Scientist: My target is an Asn/Gln amidotransferase domain-containing protein from unclassified Candidatus Nanohaloarchaea, possibly just one domain: MDDSQIAEIAIQNQSDLSSEELAVRQANQVEGLQVNDEGEVESFNGDKKEILSQLVEKYEEMMGNVATNLIAEEMKNRDVEASELPEKLSEKI

My starting design is a nanobody: QVQLVESGGGLVQAGGSLRLSCAASGFTFSPSAMAWYRQAPGKEREWVAAIIIKRDRTRYADSVKGRFTISRDNAKNTVYLQMNSLKPEDTAVYYCNVLVLPDPLTILQYWGQGTQVTVSA

Predicted complex (target, then binder):
């Protein structure tokens, strides 16, 4: 699974928990990440784990660790390898 | 005047069961998620289970998966936590948490006062 697909899983999970507009707005604040209004990644420029970690941190700051735990569960359900994930997610799978 | 009222806590022997309830009232907006957290003495509050309302989906922390079931009454803003096969490690204050979005860019969180669950060996 590529970097953009992993980021899109996190964004979609947050969209279900909150709103699509809020999830996308927060994602677009991550340096190196650009996301369209439908939650699709348009650019992913930089270190994979650093970008994914910053994305998860923004969602956690907004909603607490329920955001982080739900993203980790979805990654596990999709068989994303722990080695592809930042520590904040990999430690929960 | 938002109110979350937990009930159903108590003392139970290991292997037993309890059912927690959280009645939510006074909301102007429908919840986006309802969840249970717990906090044991000297530990940080940890997430236990959640319902994501938009998708009608439930999720569980690994430590309770297969033993706990979160549910809600669709006619009321009431969420339940059925706790089976209880262990001493489940001893904690259990908190109800409700998330609402009054508009697409705003999240509000509400917390109950907590209900004590004590599991004796």
């Amino acid at each position: 699974m590529d970097d953009s697909q992993i980021a899109e899983i996190a964004i979609q999970n947050q969209s279900d928990l909150s709103s699509e507009e809020l999830a996308v707005r927060q994602a677009n604040q991550v340096e190196g990440l650009q996301v369209n209004d439908e939650g699709e990644v348009e650019s992913f420029n930089g270190d994979k784990k650093e970008i994914l970690s910053q994305l998860v941190e923004k969602y956690e700051e907004m909603m607490g660790n329920v955001a982080t735990n739900l993203i980790a569960e979805e990654m596990k359900n999709r068989d994303v390898e722990a080695s592809e994930l930042p520590e904040k997610l990999s430690e929960k799978i | 005047q938002v109110q979350l009222v937990e009930s159903g806590g108590g003392l139970v022997q290991a292997g037993g069961s309890l059912r927690l309830s959280c009645a939510a009232s006074g909301f102007t907006f429908s919840p986006s998620a309802m969840a249970w957290y717990r906090q044991a003495p000297g530990k940080e509050r940890e997430w236990v289970a959640a319902i994501i309302i938009k998708r009608d989906r439930t999720r569980y922390a690994d430590s309770v998966k297969g033993r706990f079931t979160i549910s809600r009454d669709n006619a009321k803003n009431t969420v339940y936590l059925q706790m089976n096969s209880l262990k001493p490690e489940d001893t904690a204050v259990y908190y109800c948490n409700v998330l609402v979005l009054p508009d697409p860019l705003t999240i509000l969180q509400y917390w109950g006062q907590g209900t004590q669950v004590t599991v004796s060996a």

How does it sit?

Colleague: The structures and binding effects here are computed predictions, not experimental findings. Numbering is sequential along each chain. In CDR3, Leu99 rests against target Leu17 and Met63, and Ile107 against target Ser18, Leu22, Met62 and Met63. Ser32 in CDR1 hydrogen-bonds to the target's Leu17 backbone. In CDR2, Arg55 and Arg59 form salt bridges with target Asp16 and Glu74. Framework Tyr37 and Trp47 cover the target helix carrying Val66 and Leu70.

Scientist: Is P102V with Q109S something I'd regret ordering, binding-wise?

Colleague: No, predicted binding improves. Binder position 102 has no steady contact either way, and Ser109 gives up glutamine's faint touch on target Met62 and Met63. A like-charge approach between binder Lys65 and target Lys76 disappears, but the contacts offer no clear explanation. This becomes the parent sequence, which later designs build on.

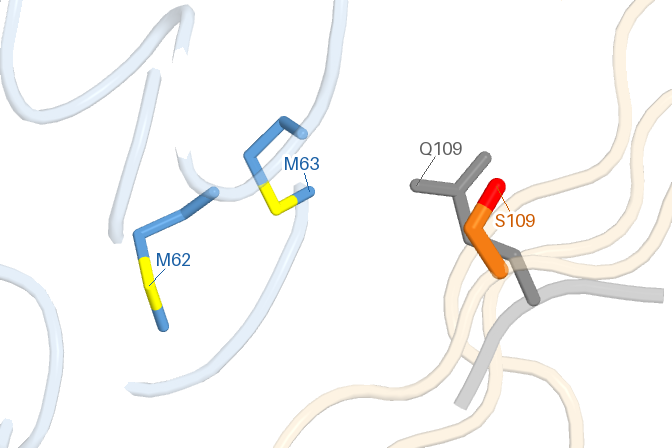
Q109S beside target Met62 and Met63, with the old side chain gray, the new one orange and target residues blue. Only one of the repeated predictions is pictured each time, with dashes for its possible hydrogen bonds; a bond that most other predictions lack is treated as absent in the text.

Scientist: Does F29H with A33G bind better or worse than the parent sequence?

Colleague: Better, as modelled, and both carry forward. In CDR1, position 29 still has no steady contact, and 33 still grazes target Leu17. Binder Ala50 gains contact with target Leu70, so the loops may settle differently.

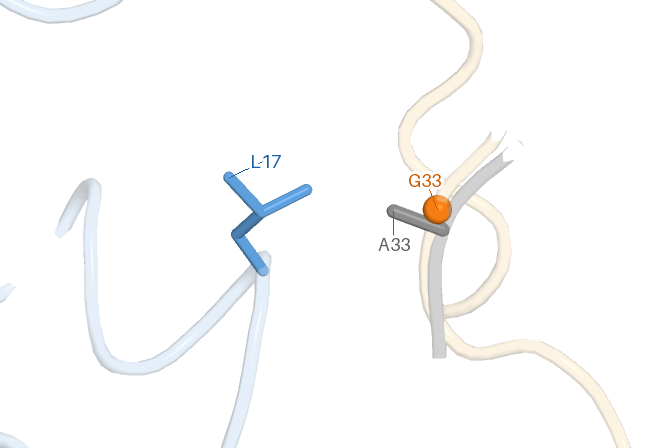
A33G beside target Leu17.

Scientist: I need at least the parent sequence's binding. Does S32P with L99F clear that bar?

Colleague: No, it is predicted to fall short. Proline touches target Leu17 but loses serine's hydrogen bond, while phenylalanine trades target Leu17 for Val66. Binder Lys54 also releases target Ser15 and Asp16. Either substitution could be responsible.

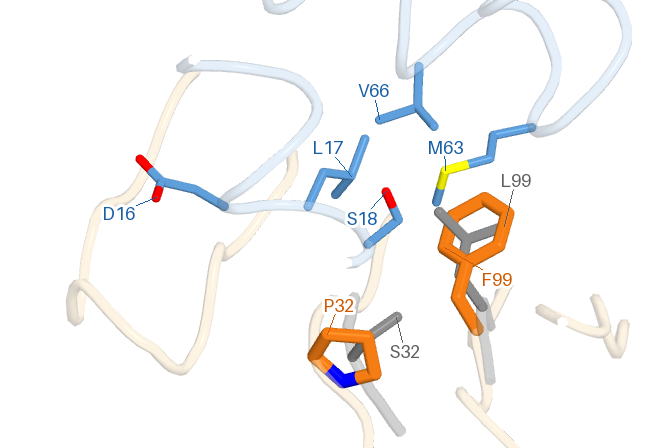
L99F and S32P with target Asp16, Leu17, Ser18, Met63 and Val66.

Scientist: Would I regret ordering I52T with L105Y?

Colleague: Probably; predicted binding gets worse. In CDR2, threonine keeps target Asp16 but exchanges Leu70 for Leu17. In CDR3, tyrosine keeps target Glu21 and Arg25 but loses Leu22. Those hydrophobic losses may outweigh gains elsewhere, including a backbone hydrogen bond between binder Pro104 and target Leu22.

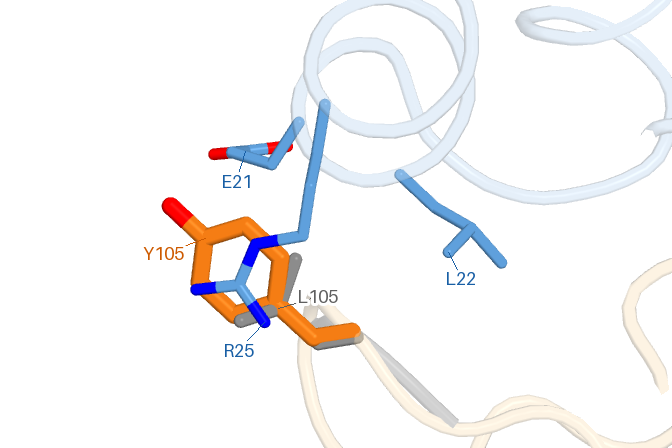
L105Y with target Glu21, Leu22 and Arg25.

Scientist: Is A50P with I52F better or worse?

Colleague: Far worse in the prediction, with no reliable bound arrangement. Both original CDR2 residues lie against target Leu70. Proline may distort the strand, or phenylalanine may crowd that surface.

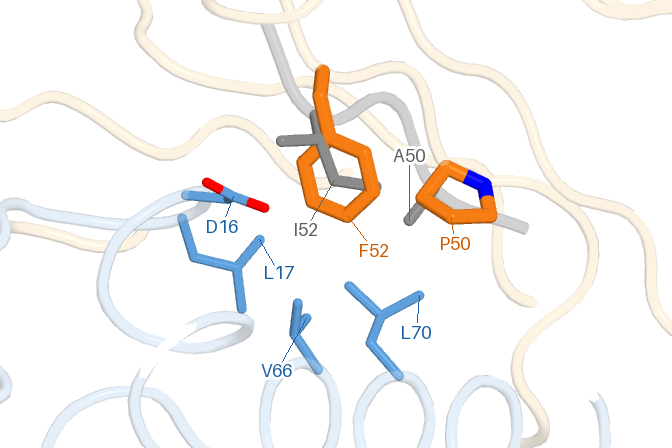
I52F and A50P with target Asp16, Leu17, Val66 and Leu70.

Scientist: Does S32E with P104E at least match the parent sequence?

Colleague: No, expected binding falls far short. Binder Glu32 loses the hydrogen bond to target Leu17. Glu104 in CDR3 keeps its backbone bond to target Ser19 but puts negative charge beside target Glu21, which plausibly repels it.

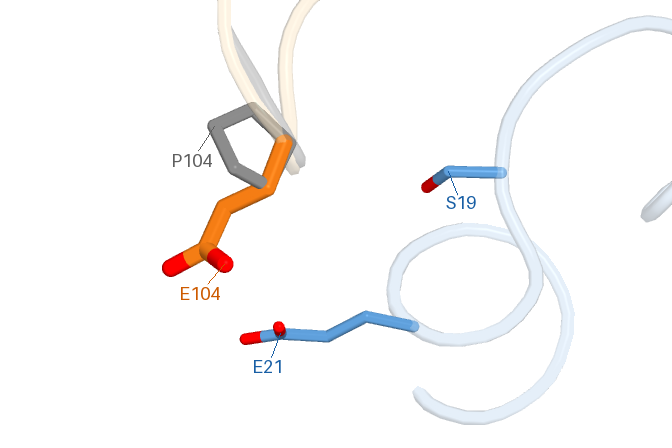
P104E with target Ser19 and Glu21.

Scientist: Is T106G an order I'd regret?

Colleague: Probably; modelled binding weakens. Neither residue contacts the target steadily, but neighbouring Leu105 comes off target Glu21. Glycine's flexibility may loosen CDR3.

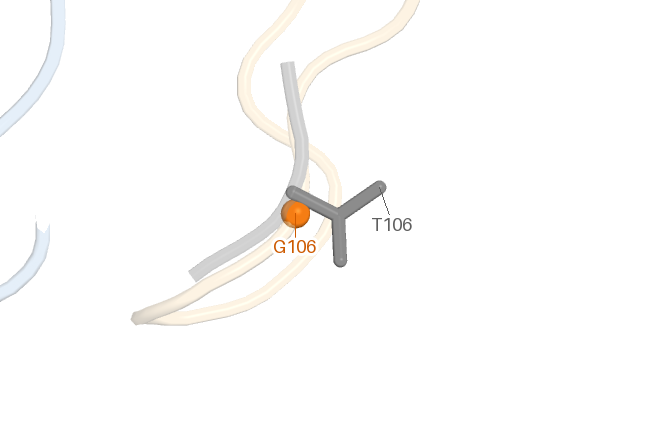
T106G, with no target residue close enough to draw.

Scientist: Does S32Y alone bind better or worse?

Colleague: Much worse, by prediction, and the complex cannot be placed with confidence. Serine's small hydroxyl side chain reaches the target's Leu17 backbone, where an aromatic ring probably lacks room.

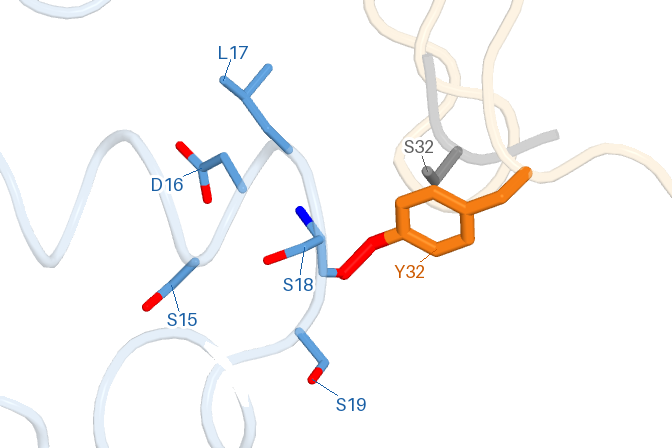
S32Y with target Ser15 through Ser19.

Scientist: Does K54G with N97P hold up to the parent sequence?

Colleague: No, it is predicted to fall far below, with no dependable binding geometry. Glycine removes the lysine side chain that bonds to the target's Ser15 backbone and leans on its Asp16. Binder Asn97 has no steady contact, but proline could disturb the base of CDR3.

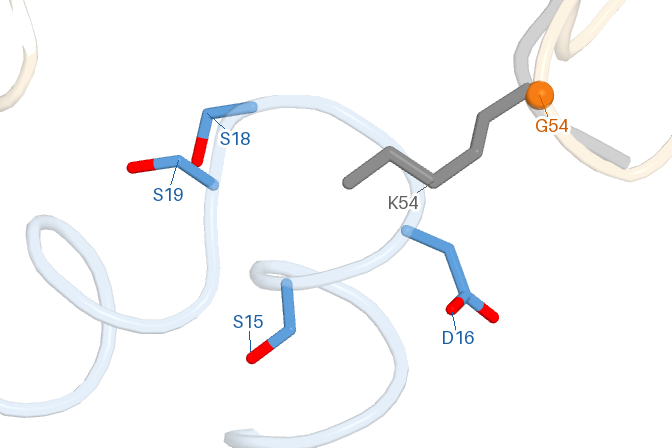
K54G with target Ser15, Asp16, Ser18 and Ser19.

Scientist: Would I regret N97R with L105Q?

Colleague: Probably; computed binding drops sharply. Arginine gains a hydrogen bond to the target's Met63 backbone, and glutamine one to target Arg25, but leucine's contact with target Leu22 goes. New hydrogen bonds may not repay the cost of taking polar groups out of water.

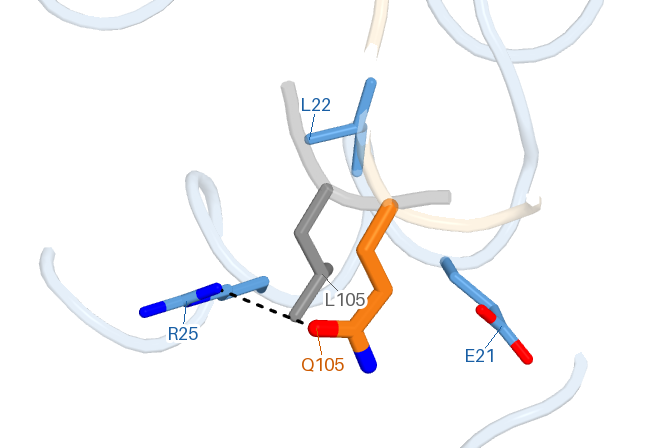
L105Q with target Glu21, Leu22 and Arg25.

Scientist: Is H29F with S32N better or worse?

Colleague: Worse; predicted binding drops. Restored binder Phe29 has no steady contact, and Asn32 bonds to the backbone of target Ser18 instead of Leu17. The reversion and the shifted bond cannot be separated here.

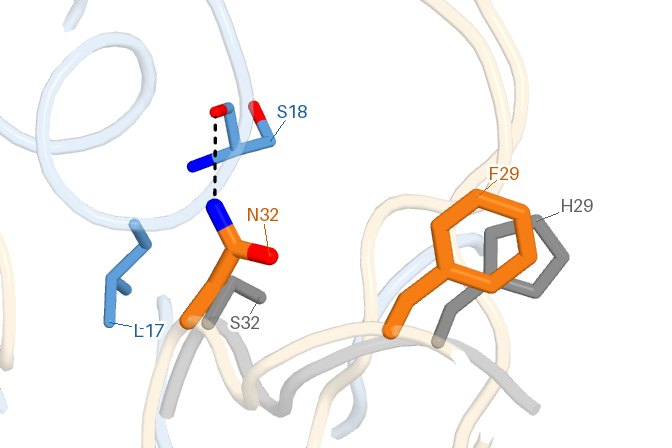
S32N and H29F with target Leu17 and Ser18.

Scientist: Is the L99I design at least as good as the parent sequence?

Colleague: No, its modelled binding falls far short. Isoleucine still touches target Leu17 and Met63, though binder Tyr37 loses target Asn65. That hardly explains so large a drop; branching nearer the backbone may fit poorly.

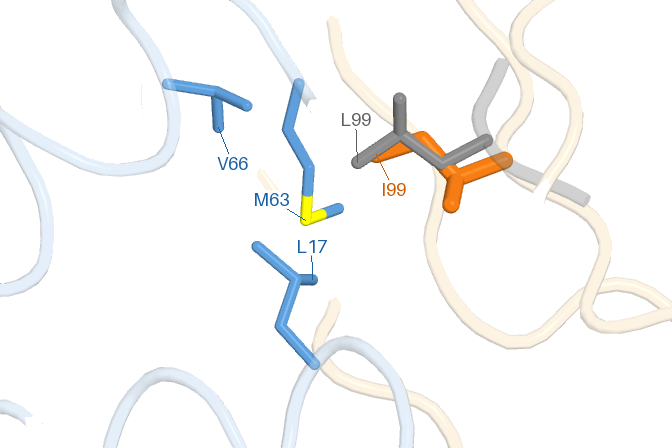
L99I with target Leu17, Met63 and Val66.

Scientist: Would I be sorry to order M34V?

Colleague: No, predicted binding improves, and this becomes the parent sequence. Neither residue at this CDR1 position contacts the target steadily. Binder Ala35 gains target Val66, and binder Trp47 shifts from target Leu70 to Glu73. Position 34 usually faces the nanobody's core, so the effect may be indirect.

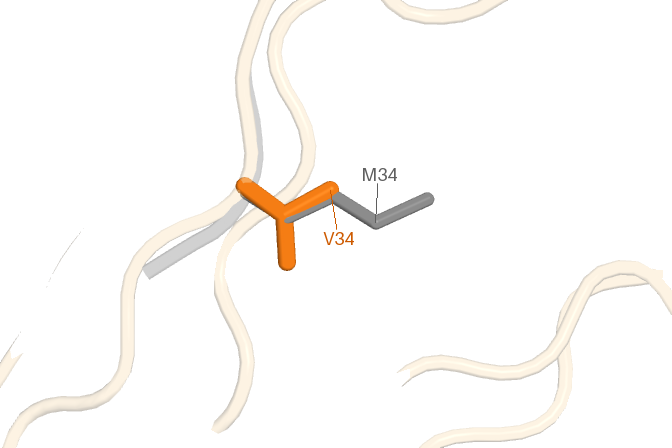
M34V, with no target residue near enough to show.

Scientist: Does R55I with L99Y bind better or worse?

Colleague: Neither; it is predicted to be about the same, so the parent sequence stays. Isoleucine still touches target Asp16 without the salt bridge, and binder Arg57 switches its bridge from target Asp16 to Glu74. Tyrosine trades target Leu17 for Val66 and hydrogen-bonds to the target's Met63 backbone. Gains and losses may cancel.

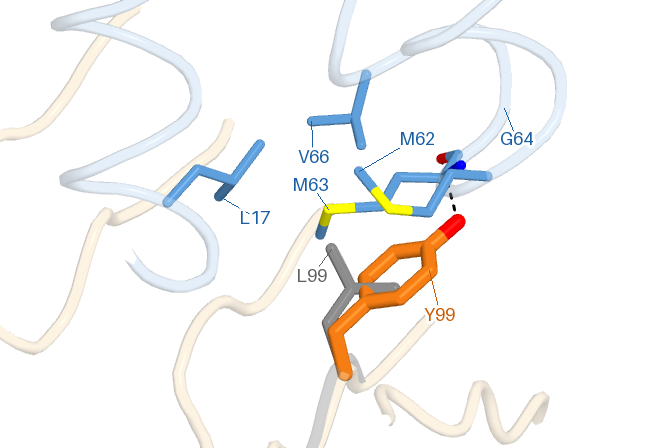
L99Y with target Leu17, Met62, Met63, Gly64 and Val66.

Scientist: Does L99E clear the parent sequence's bar?

Colleague: No, expected binding is far weaker. Glutamate keeps target Met63 but loses Leu17, and binder Ala35 and Ala50 lose their contacts. A charge probably suits this hydrophobic patch poorly.

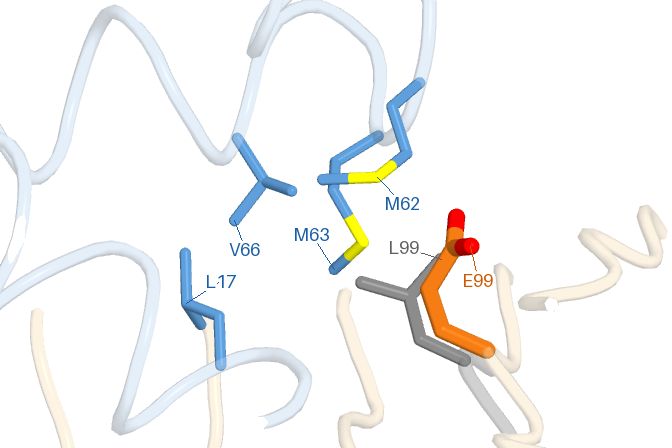
L99E with target Leu17, Met62, Met63 and Val66.

Scientist: Is I107Y a substitution I'd regret?

Colleague: Probably; predicted binding gets much worse. Tyrosine keeps target Leu22 and Met63 but loses Ser18 and Met62. Its flat ring may not nestle between the helices as isoleucine does.

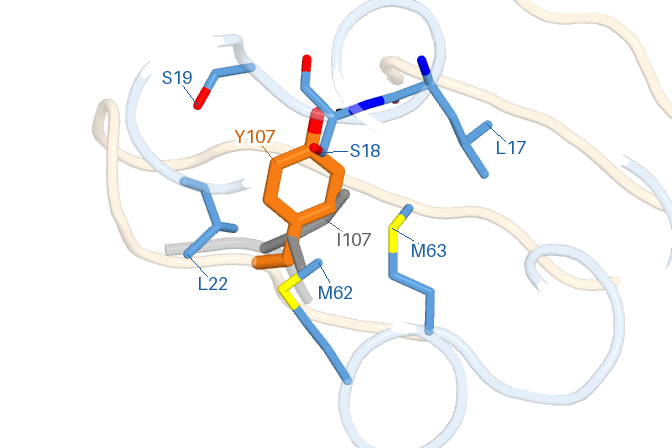
I107Y with target residues including Ser18, Leu22, Met62 and Met63.

Scientist: Is A50V with R59N better or worse?

Colleague: Worse, as computed. Valine adds target Val66 to its Leu70 contact, while asparagine keeps target Leu70 but loses the salt bridge to target Glu74. That lost charge pair is a plausible cause, though neither substitution is isolated.

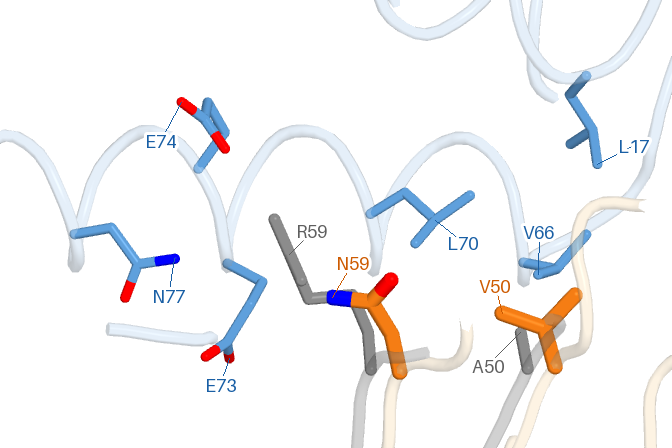
R59N and A50V with target residues including Val66, Leu70 and Glu74.

Scientist: Does S32D with I107V at least equal the parent sequence?

Colleague: No, it is predicted to miss by a wide margin. Aspartate only brushes target Leu17, without the hydrogen bond, and the shorter valine retains only target Met63. Both losses may contribute.

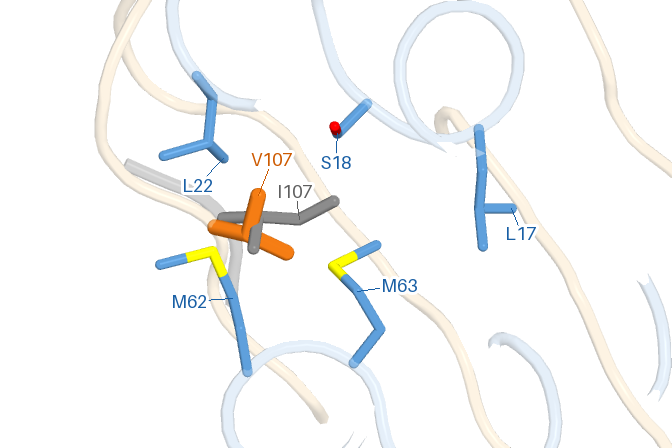
I107V with target Leu17, Ser18, Leu22, Met62 and Met63.

Scientist: Which design comes out best overall?

Colleague: The one carrying F29H, A33G, M34V, P102V and Q109S: QVQLVESGGGLVQAGGSLRLSCAASGFTHSPSGVAWYRQAPGKEREWVAAIIIKRDRTRYADSVKGRFTISRDNAKNTVYLQMNSLKPEDTAVYYCNVLVLVDPLTILSYWGQGTQVTVSA

It is predicted to bind far better than the start, with a confidently modelled interface. None of the substituted residues makes firm target contact, which suggests they help position the existing interface.

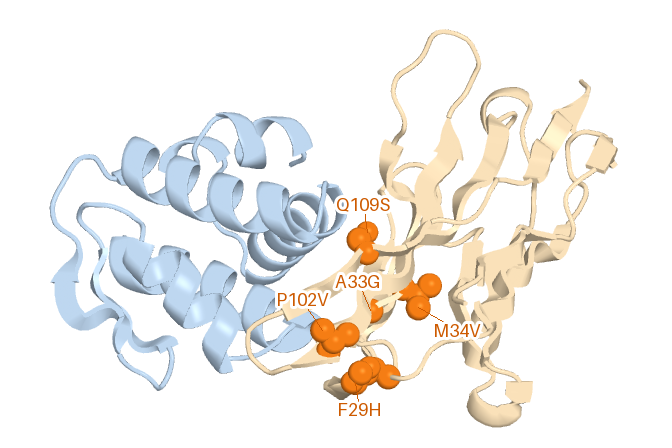
The final complex, with the target pale blue, the binder pale orange and side chains that differ from the start as orange spheres.

Scientist: So what does this target want from a binder?

Colleague: The predictions favor a small hydrogen-bonding serine at binder position 32, facing the target's Leu17 backbone. They favor aliphatic Leu99 and Ile107 against the target's Leu17, Leu22, Met62 and Met63 patch, although Tyr99 is tolerated alongside R55I. Paired substitutions suggest, less firmly, keeping binder Ile52 and Leu105 hydrophobic and retaining Lys54 and Arg59 near target Asp16 and Glu74.

They disfavor bulk at binder position 32, isoleucine or glutamate at 99, glycine at 106 and tyrosine at 107. Designs adding prolines or acidic residues also fare worse. The predicted gains come from preserving the contact residues while adjusting their neighbours.